# Fitting a minibinder to a response regulator's surface

How do you cover an oily patch on a protein when charged groups lie all around it? Nonpolar side chains favor close packing away from water, while charges need either water or a partner. This site on a bacterial response regulatory domain-containing protein presents both to an 87-residue helical minibinder. Every structure and binding outcome here comes from computation, and none has been measured.

Target sequence: MPYKILLIDDDPFIVEMYVLKFKDEHFTIEVASNGEDGVKKAKSFAPDVILLDVVMPGIDGFQTLELLRKEGNARKIIMLTNLGQKEDVERGMKLGADDYIVKAHFTPSEVVAKVRSVLGIT

Starting binder: SKQMQIEAVEILKKWLRKGPTHREMLGLIRILRKMLKLNGMPEKYIKEAEELIKLFEENTAEEVKGEIEEIKKILFRIFDELKAKLQ

This is the structural model for those sequences.
């Protein structure tokens, strides 16, 4: 069975880039365009990895991360965001993210490689 | 928003620079076409993107291999024009 990715991000062009790349790499990918839908889909879709943006309407990605962990979600959660100040990274990691990726620093191909690393696959 | 699109343009340009596969090129050009249309860019840019989409749809990676560097130059120019419009 392919590994399952949930992407929580409200930017339609960013979403299209990652959906294209993750499908090409033979992942099953589902999208949530806000944190509330993301928390819901984390339960129903049961992803192996969650890619989580911070800046979104409604609850932000840090609040979303808190909710996911409060509900006992033990899945891998990678922050995938342009919010890349040291304080933002430290906050995400303290809240329980498994990794923190600044989108502007990595291509979609490089993000897939980091997901594979987090999952322990090549 | 225009800021979200500027950020997407920079990521797409980075991806293009790093040597995308044939399927990735097709996807990149399709995203660019959507952004050009959304922002009301001159028809010449939309037509260029559409011609490149057709080229990649109708040909294999091997068949377009000799044109890839020229195609990348065209795409970078169009991305730069789009970014200027967004700013």
């Amino acid at each position: 069975m392919p590994y399952k990715i949930l992407l929580i991000d409200d930017d339609p062009f960013i979403v299209e880039m990652y959906v294209l790349k993750f499908k090409d790499e033979h992942f099953t990918i589902e999208v949530a365009s806000n944190g509330e839908d993301g928390v819901k889909k984390a339960k129903s879709f049961a992803p192996d990895v969650i890619l989580l943006d911070v800046v979104m309407p409604g609850i932000d990605g840090f609040q979303t991360l808190e909710l996911l962990r409060k509900e006992g979600n033990a899945r891998k959660i990678i922050m995938l965001t342009n919010l890349g100040q040291k304080e933002d990274v430290e906050r995400g990691m303290k809240l329980g993210a498994d990794d923190y990726i600044v989108k502007a620093h990595f291509t979609p191909s490089e993000v897939v490689a980091k997901v594979r690393s987090v999952l322990g696959i090549t | 928003s225009k800021q979200m699109q500027i950020e997407a343009v920079e990521i797409l340009k980075k991806w293009l620079r790093k040597g995308p596969t044939h399927r990735e090129m097709l996807g990149l050009i399709r995203i660019l076409r959507k952004m050009l249309k959304l922002n009301g860019m001159p028809e010449k840019y939309i037509k260029e993107a559409e011609e490149l989409i057709k080229l990649f749809e109708e040909n294999t990676a091997e068949e377009v291999k000799g044109e890839i560097e020229e195609i990348k130059k065209i795409l970078f120019r169009i991305f730069d024009e789009l970014k200027a419009k967004l700013q």

The binder's first two helices face the target's nonpolar Phe13, Ile14 and Met17, the nearby charges of Glu16, Lys21 and Asp24, and a second stretch from Lys103 to Glu110. Each design makes substitutions in the reference, the best binder so far, and is compared with it. Substitutions carry forward only when a design becomes the new reference.

## Around the target's Phe13 and Glu16

Binder Lys34, on helix 2, lies against target Glu16 and forms a salt bridge with it. Would you expect Lys34Asn to help the binder engage?

Result: No, it is predicted to hinder engagement. Asparagine hardly reaches Glu16, and losing both length and positive charge probably explains the drop.

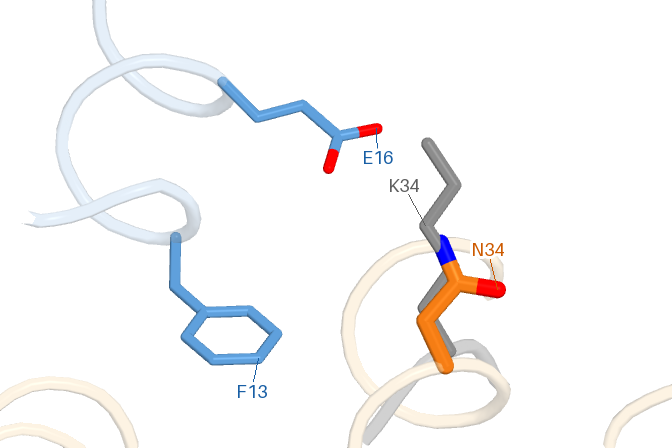
Lys34Asn beside target Phe13 and Glu16, with the old side chain gray, the new one orange and target residues blue. Dashes in these pictures mark polar contacts in a single prediction; a bond that most other predictions lack is treated as absent in the text.

Binder Ala8, on helix 1, only grazes target Phe13, Ile14 and Met17. Does Ala8Leu bind better or worse than the reference?

Result: Worse; predicted binding drops. No reliable bound arrangement emerges, so crowding by the larger leucine is only a possible explanation.

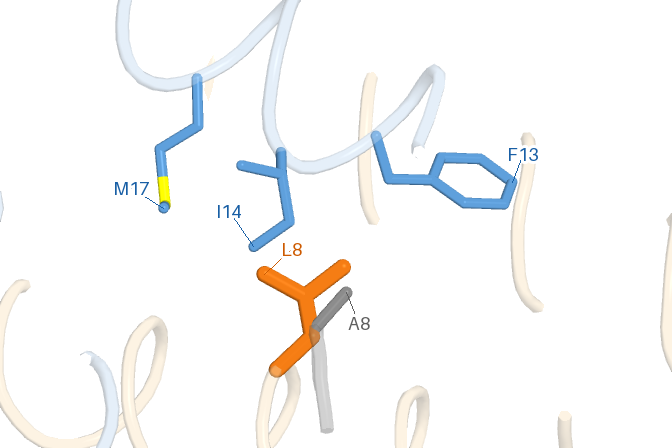
Ala8Leu with target Phe13, Ile14 and Met17.

A turn earlier, binder Gln5 rests on target Phe13. True or false: Gln5Tyr would outperform the reference?

Result: False, it is expected to underperform. Tyrosine still meets Phe13, and the contacts leave the loss unexplained.

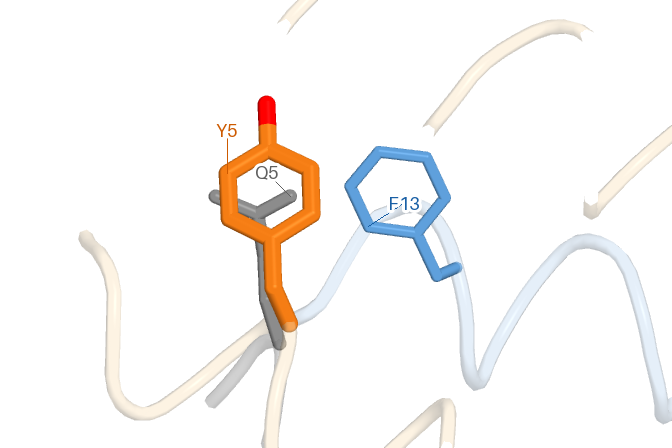
Gln5Tyr beside target Phe13.

Binder Glu7 hydrogen-bonds to Asn82 in a target loop, while neighboring Ala8 skims the nonpolar patch. Is Glu7Asn with Ala8Leu affinity-enhancing, affinity-reducing or affinity-neutral?

Result: Affinity-reducing, by prediction. Binder Leu8 presses against target Phe13 and Met17, and binder Ile11 gains target Ala104. However, the hydrogen bond disappears and binder Gln5 leaves Phe13. Leucine was already unfavorable alone, so the asparagine's share is unclear.

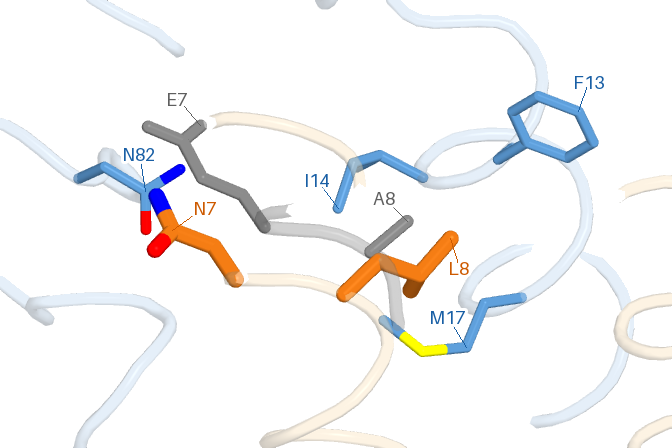
Glu7Asn and Ala8Leu with target Phe13, Ile14, Met17 and Asn82.

## The target's Met17 and its surroundings

Binder Leu12, on helix 1, sits against target Met17. Is Leu12Met a good or bad idea for binding?

Result: Neither, really. Modelled binding holds steady. Methionine keeps the Met17 contact, although binder Trp15 loses target Leu20. One medium-sized nonpolar chain apparently stands in for another.

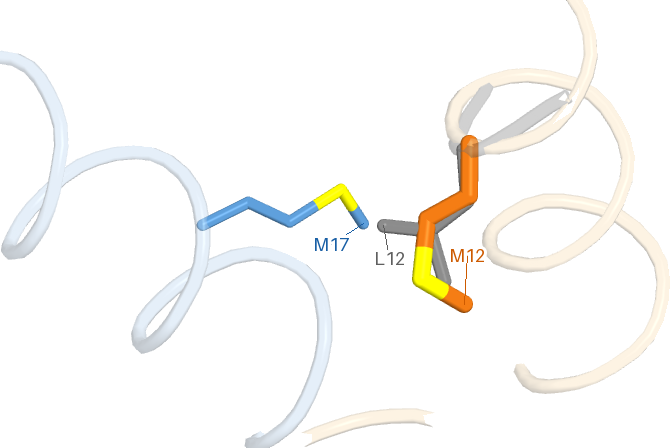
Leu12Met beside target Met17.

Binder Arg23, on helix 2, forms a salt bridge with target Asp24, while binder Arg77, on helix 4, has no lasting target contact. Which binds more tightly, the reference or Arg23Lys with Arg77Lys?

Result: Neither; the predictions look equivalent. Lys23 preserves the bridge, suggesting that either positive side chain serves here.

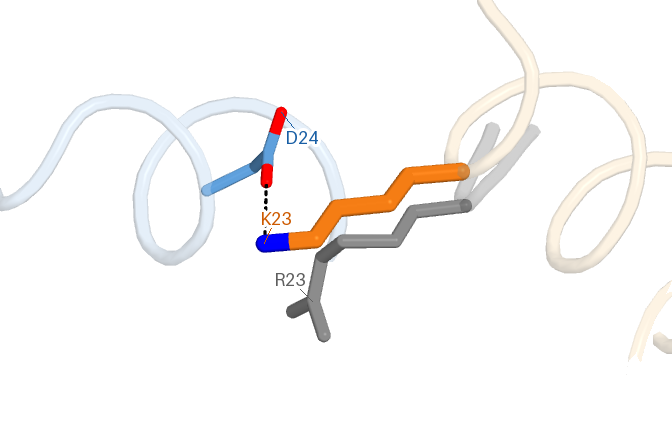
Arg23Lys beside target Asp24.

Binder Ile11, on helix 1, touches target Met17 and Lys103, and binder Lys34 pairs with target Glu16. Would you expect Ile11Tyr with Lys34Tyr to help?

Result: No, the pair is predicted to hinder engagement severely. The binder cannot be placed with confidence. Extra bulk at position 11 and lost charge at 34 are both plausible causes.

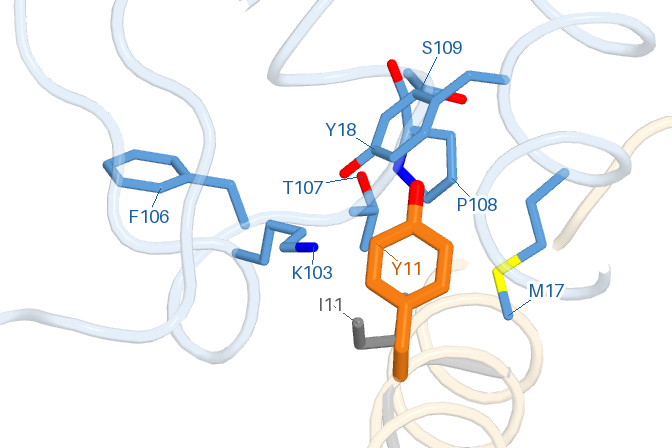
Ile11Tyr, laid onto the reference's pose, with target residues including Met17, Tyr18, Lys103 and Pro108.

Along binder helix 1, Leu12 contacts target Met17 and Lys14 leans on target Thr107. Does Leu12Phe with Lys14Ala bind better or worse than the reference?

Result: Far better; predicted binding improves greatly, and this becomes the reference. Phe12 spans target Phe13, Ile14 and Met17, while Ala14 meets target Ala104. Binder Ala8 and Ile11 settle against target Ile14, and binder Met4 reaches target Asp10.

In exchange, binder Glu7, Ile11 and Trp15 lose their respective contacts with target Asn82, Met17 and Leu20. The ring may fill out the oily patch while alanine lets the helix sit close, but neither substitution can take sole credit.

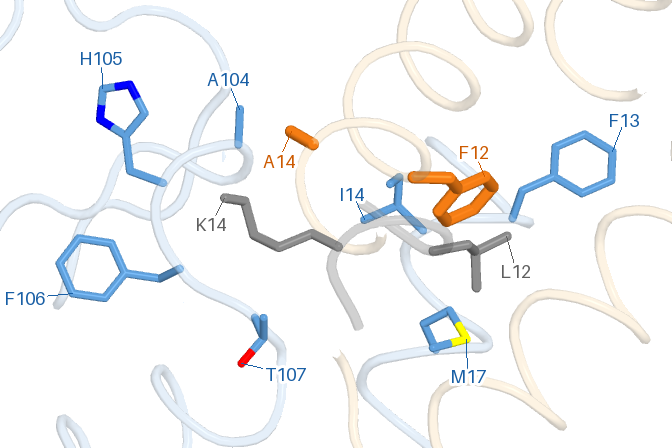
Leu12Phe and Lys14Ala with target Phe13, Ile14, Met17 and Ala104 through Thr107.

Binder Lys18, on helix 1, now lies along target His105 and Thr107, hydrogen-bonds to the His105 backbone and pairs with target Glu110. Binder Ile31, on helix 2, covers target Phe13, Glu16 and Met17. True or false: Lys18Gly with Ile31Phe would outperform the reference?

Result: False, it is predicted to fall far short. Gly18 merely brushes Thr107, Phe31 retains only Glu16, and binder Glu7 approaches the similarly charged target Asp11. Lost polar bonds and a poorly fitting ring could both contribute.

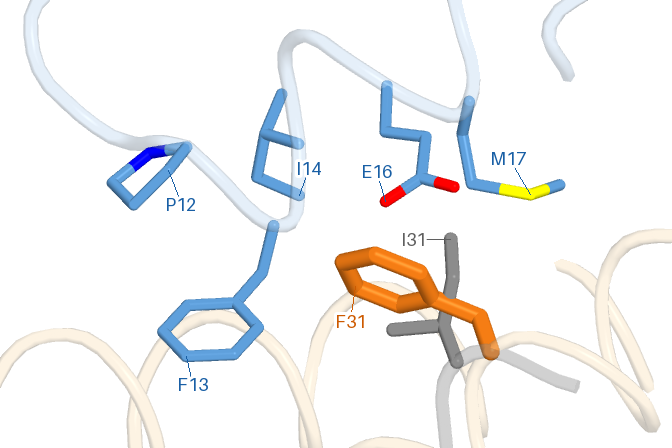
Ile31Phe with target Pro12, Phe13, Ile14, Glu16 and Met17.

Ile31Val removes one carbon from that same binder side chain over target Phe13, Glu16 and Met17. Does it enhance affinity, reduce it or leave it alone?

Result: It enhances computed affinity and becomes the reference. Valine keeps all three partners, while binder Lys34 gains packing against target Glu16 and binder Leu38 against target Phe13. The smaller side chain may let helix 2 seat more snugly.

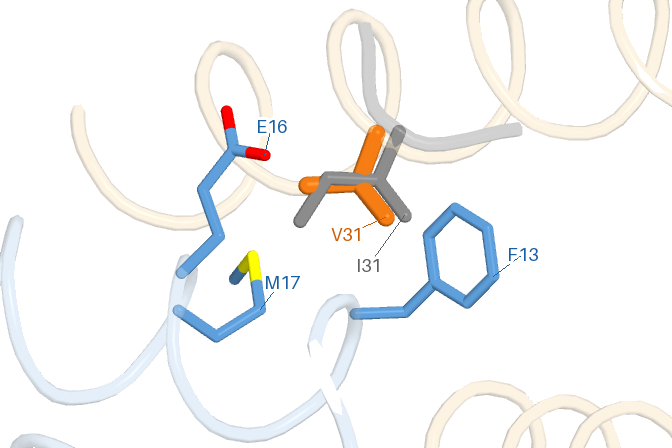
Ile31Val with target Phe13, Glu16 and Met17.

## Along the binder's two contact helices

Early in helix 1, binder Met4 lies against the target's acidic loop residues Asp10 and Asp11. Is Met4Tyr a good or bad idea?

Result: A bad idea; predicted binding drops. Tyrosine hydrogen-bonds to Asp10 and touches target Pro12, but gives up Asp11, and binder Leu38 loses target Phe13. The new bond seems not to repay the disturbed packing.

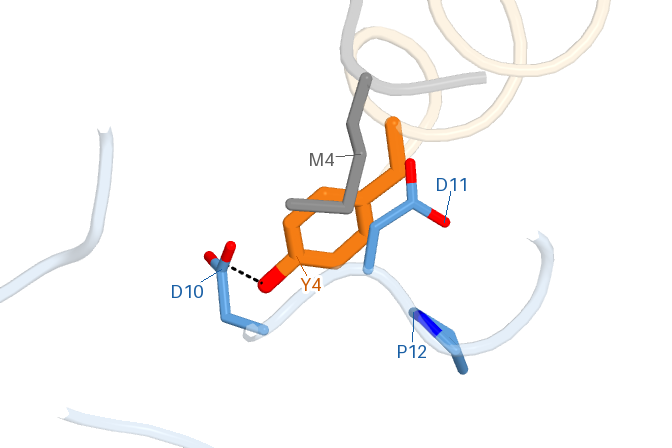
Met4Tyr with target Asp10, Asp11 and Pro12.

Binder Leu28, on helix 2, nestles against target Met17. Which binds more tightly, Leu28Gln or the reference?

Result: The reference, by a wide predicted margin. Glutamine still touches Met17, but binder Val31 no longer does, and binder Lys34 loses its packing against target Glu16. A polar amide probably pays a price for leaving water in these oily surroundings.

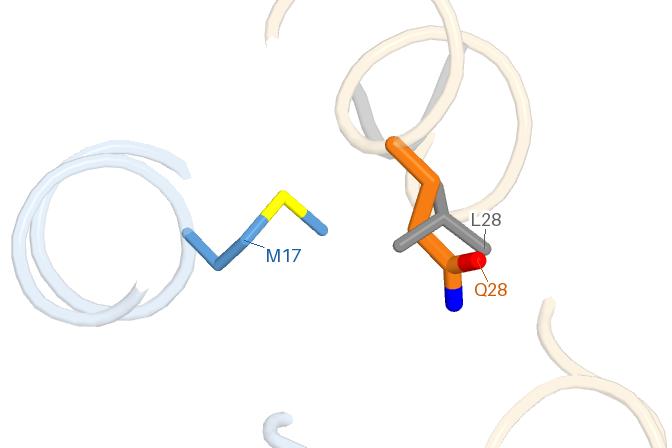
Leu28Gln beside target Met17.

Binder Ala14 sits against target Ala104. Would you expect Ala14Arg to help engagement?

Result: No, it is expected to hinder it greatly. Arginine still touches Ala104, so the contacts offer no clear cause. A long, charged chain may be hard to accommodate where a methyl group suffices.

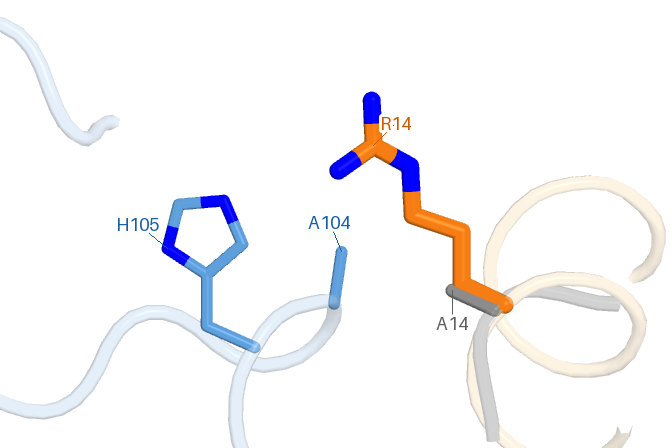
Ala14Arg with target Ala104 and His105.

Leu28Lys puts a positive charge where the binder's leucine meets target Met17. Does this design bind better or worse than the reference?

Result: Far worse; modelled binding drops sharply. The binder adopts a different pose, with Lys28 lying against target Glu16 and Leu20 and forming a salt bridge with Glu16. As with glutamine, the likely cost is depriving Met17 of a nonpolar partner.

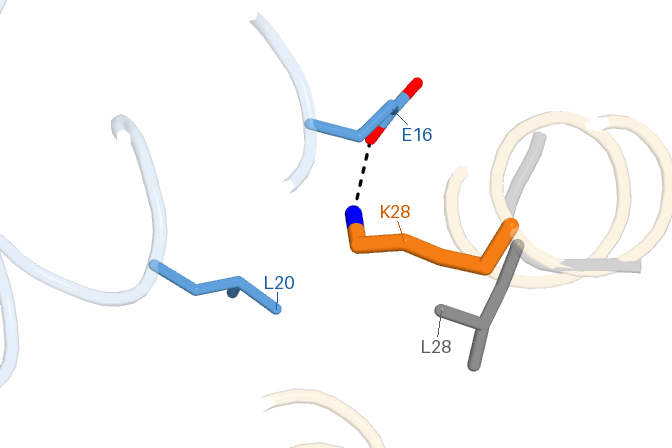
Leu28Lys with target Glu16 and Leu20, the reference binder laid onto the new pose.

Farther along helix 2, binder Met35 rests on target Phe13. True or false: Met35Ser would outperform the reference?

Result: False, its predicted binding is much weaker. Serine remains in contact, but a short polar group probably covers the aromatic ring less well than methionine's long nonpolar chain.

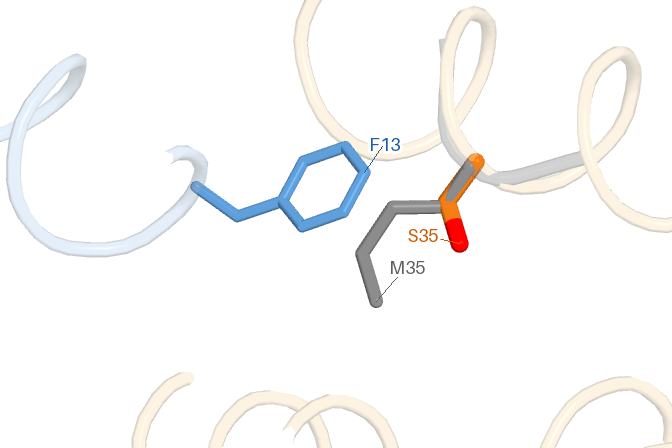
Met35Ser beside target Phe13.

## The binder's connecting loop and flanking helices

Binder Pro20, in the loop between helices 1 and 2, makes no consistent contact with the target. Is Pro20Leu affinity-enhancing, affinity-reducing or affinity-neutral?

Result: Affinity-enhancing in the prediction, so it becomes the reference. The leucine reaches target Thr107, and binder Glu24 gains packing and a salt bridge with target Lys21. The added nonpolar surface may help, as may freeing the backbone from proline's ring.

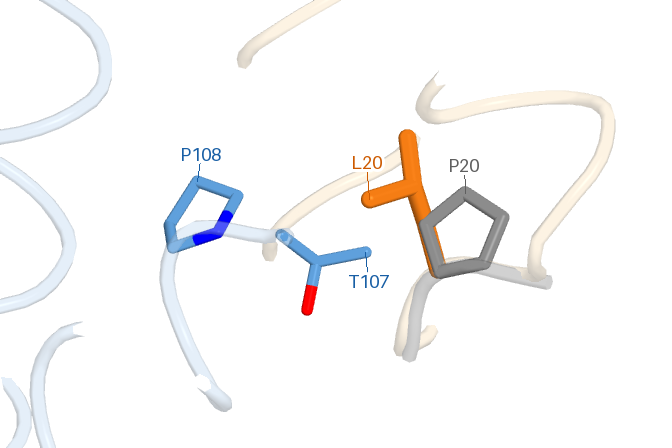
Pro20Leu with target Thr107 and Pro108.

Binder Ala14 meets target Ala104, and binder Val31 fits against target Phe13, Glu16 and Met17. Is Ala14Tyr with Val31Trp a good or bad idea?

Result: A bad idea; computed binding falls steeply. Tyr14 adds target His105, hydrogen-bonding to its backbone. Trp31 bonds to the Phe13 backbone but abandons Glu16 and Met17. Binder Met4 gains Phe13 as binder Phe12 loses it, binder Ile11 leaves target Asn82, and binder Lys18 loses its bond to His105. Either large ring could be disrupting its neighbors' fit.

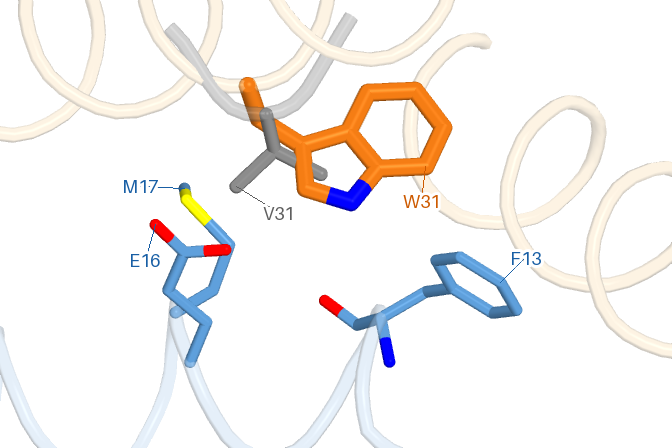
Val31Trp with target Phe13, Glu16 and Met17.

Gln5Gly removes the binder's glutamine side chain from its place against target Phe13. Which binds more tightly, this design or the reference?

Result: Neither; they are predicted to be about equal, and the reference stays. Glycine has no stable target contact, suggesting that glutamine contributes little and that tyrosine's earlier penalty came from something it added, perhaps bulk.

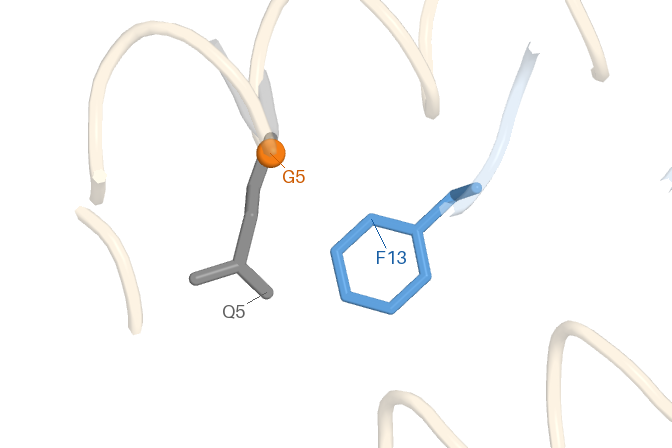
Gln5Gly beside target Phe13.

Binder Phe12 covers target Phe13, Ile14 and Met17. A turn away, binder Trp15 contacts target Met17, Tyr18, Thr107 and Pro108, and hydrogen-bonds to the target backbone at Lys103 and Phe106. Would you expect Phe12Tyr with Trp15Ser to help?

Result: No, predicted engagement is far poorer, and no dependable pose emerges. Removing tryptophan's broad ring is a plausible cause, but bringing tyrosine's hydroxyl to the oily patch could also matter.

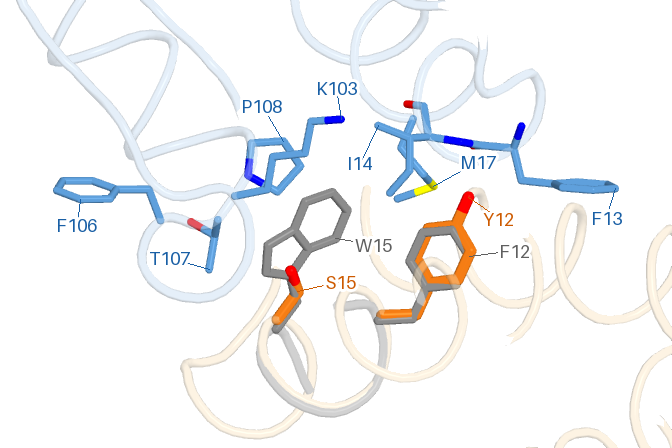
Phe12Tyr and Trp15Ser, laid onto the reference's pose, with target residues including Phe13, Met17, Lys103 and Phe106.

## What this target wants from a binder

The best design overall carries Leu12Phe, Lys14Ala, Pro20Leu and Ile31Val. It is predicted to bind far better than the starting binder, with a confidently modelled interface.

Best design: SKQMQIEAVEIFKAWLRKGLTHREMLGLIRVLRKMLKLNGMPEKYIKEAEELIKLFEENTAEEVKGEIEEIKKILFRIFDELKAKLQ

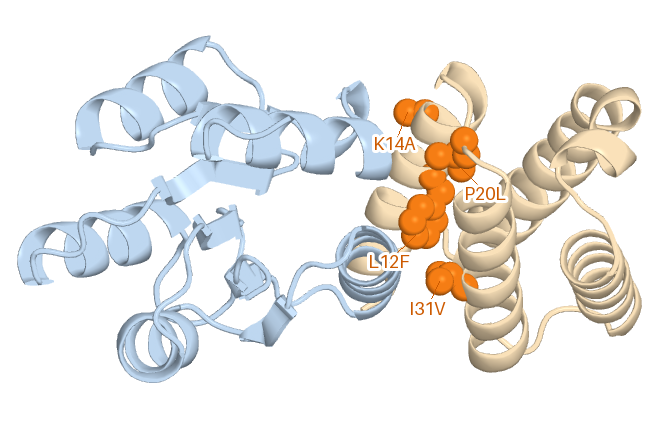
The whole complex, with the target pale blue, the binder pale orange and side chains that differ from the start as orange spheres.

The predictions favor closely fitted nonpolar cover for target Phe13, Ile14 and Met17, supplied by binder Ile11, Phe12, Leu28, Val31, Met35 and Leu38. Binder Trp15 links that patch to the target's second stretch, although its contribution was never isolated. Small side chains are favored among the large ones: alanine at binder positions 8 and 14, and valine at 31.

Around the rim, they favor leucine at binder position 20 against target Thr107, and binder Lys34 opposite target Glu16. The best design also pairs binder Lys18, Arg23 and Glu24 with target Glu110, Asp24 and Lys21, respectively, and lysine appears to serve equally at position 23.

The predictions argue against polar replacements at binder positions 28 and 35, bulky ones at 8 and 14, and tyrosine at 4 or 5. Aromatic rings at 31 look risky too, though they appeared only in paired substitutions. On this surface, a new hydrogen bond or salt bridge is not expected to make up for lost nonpolar fit.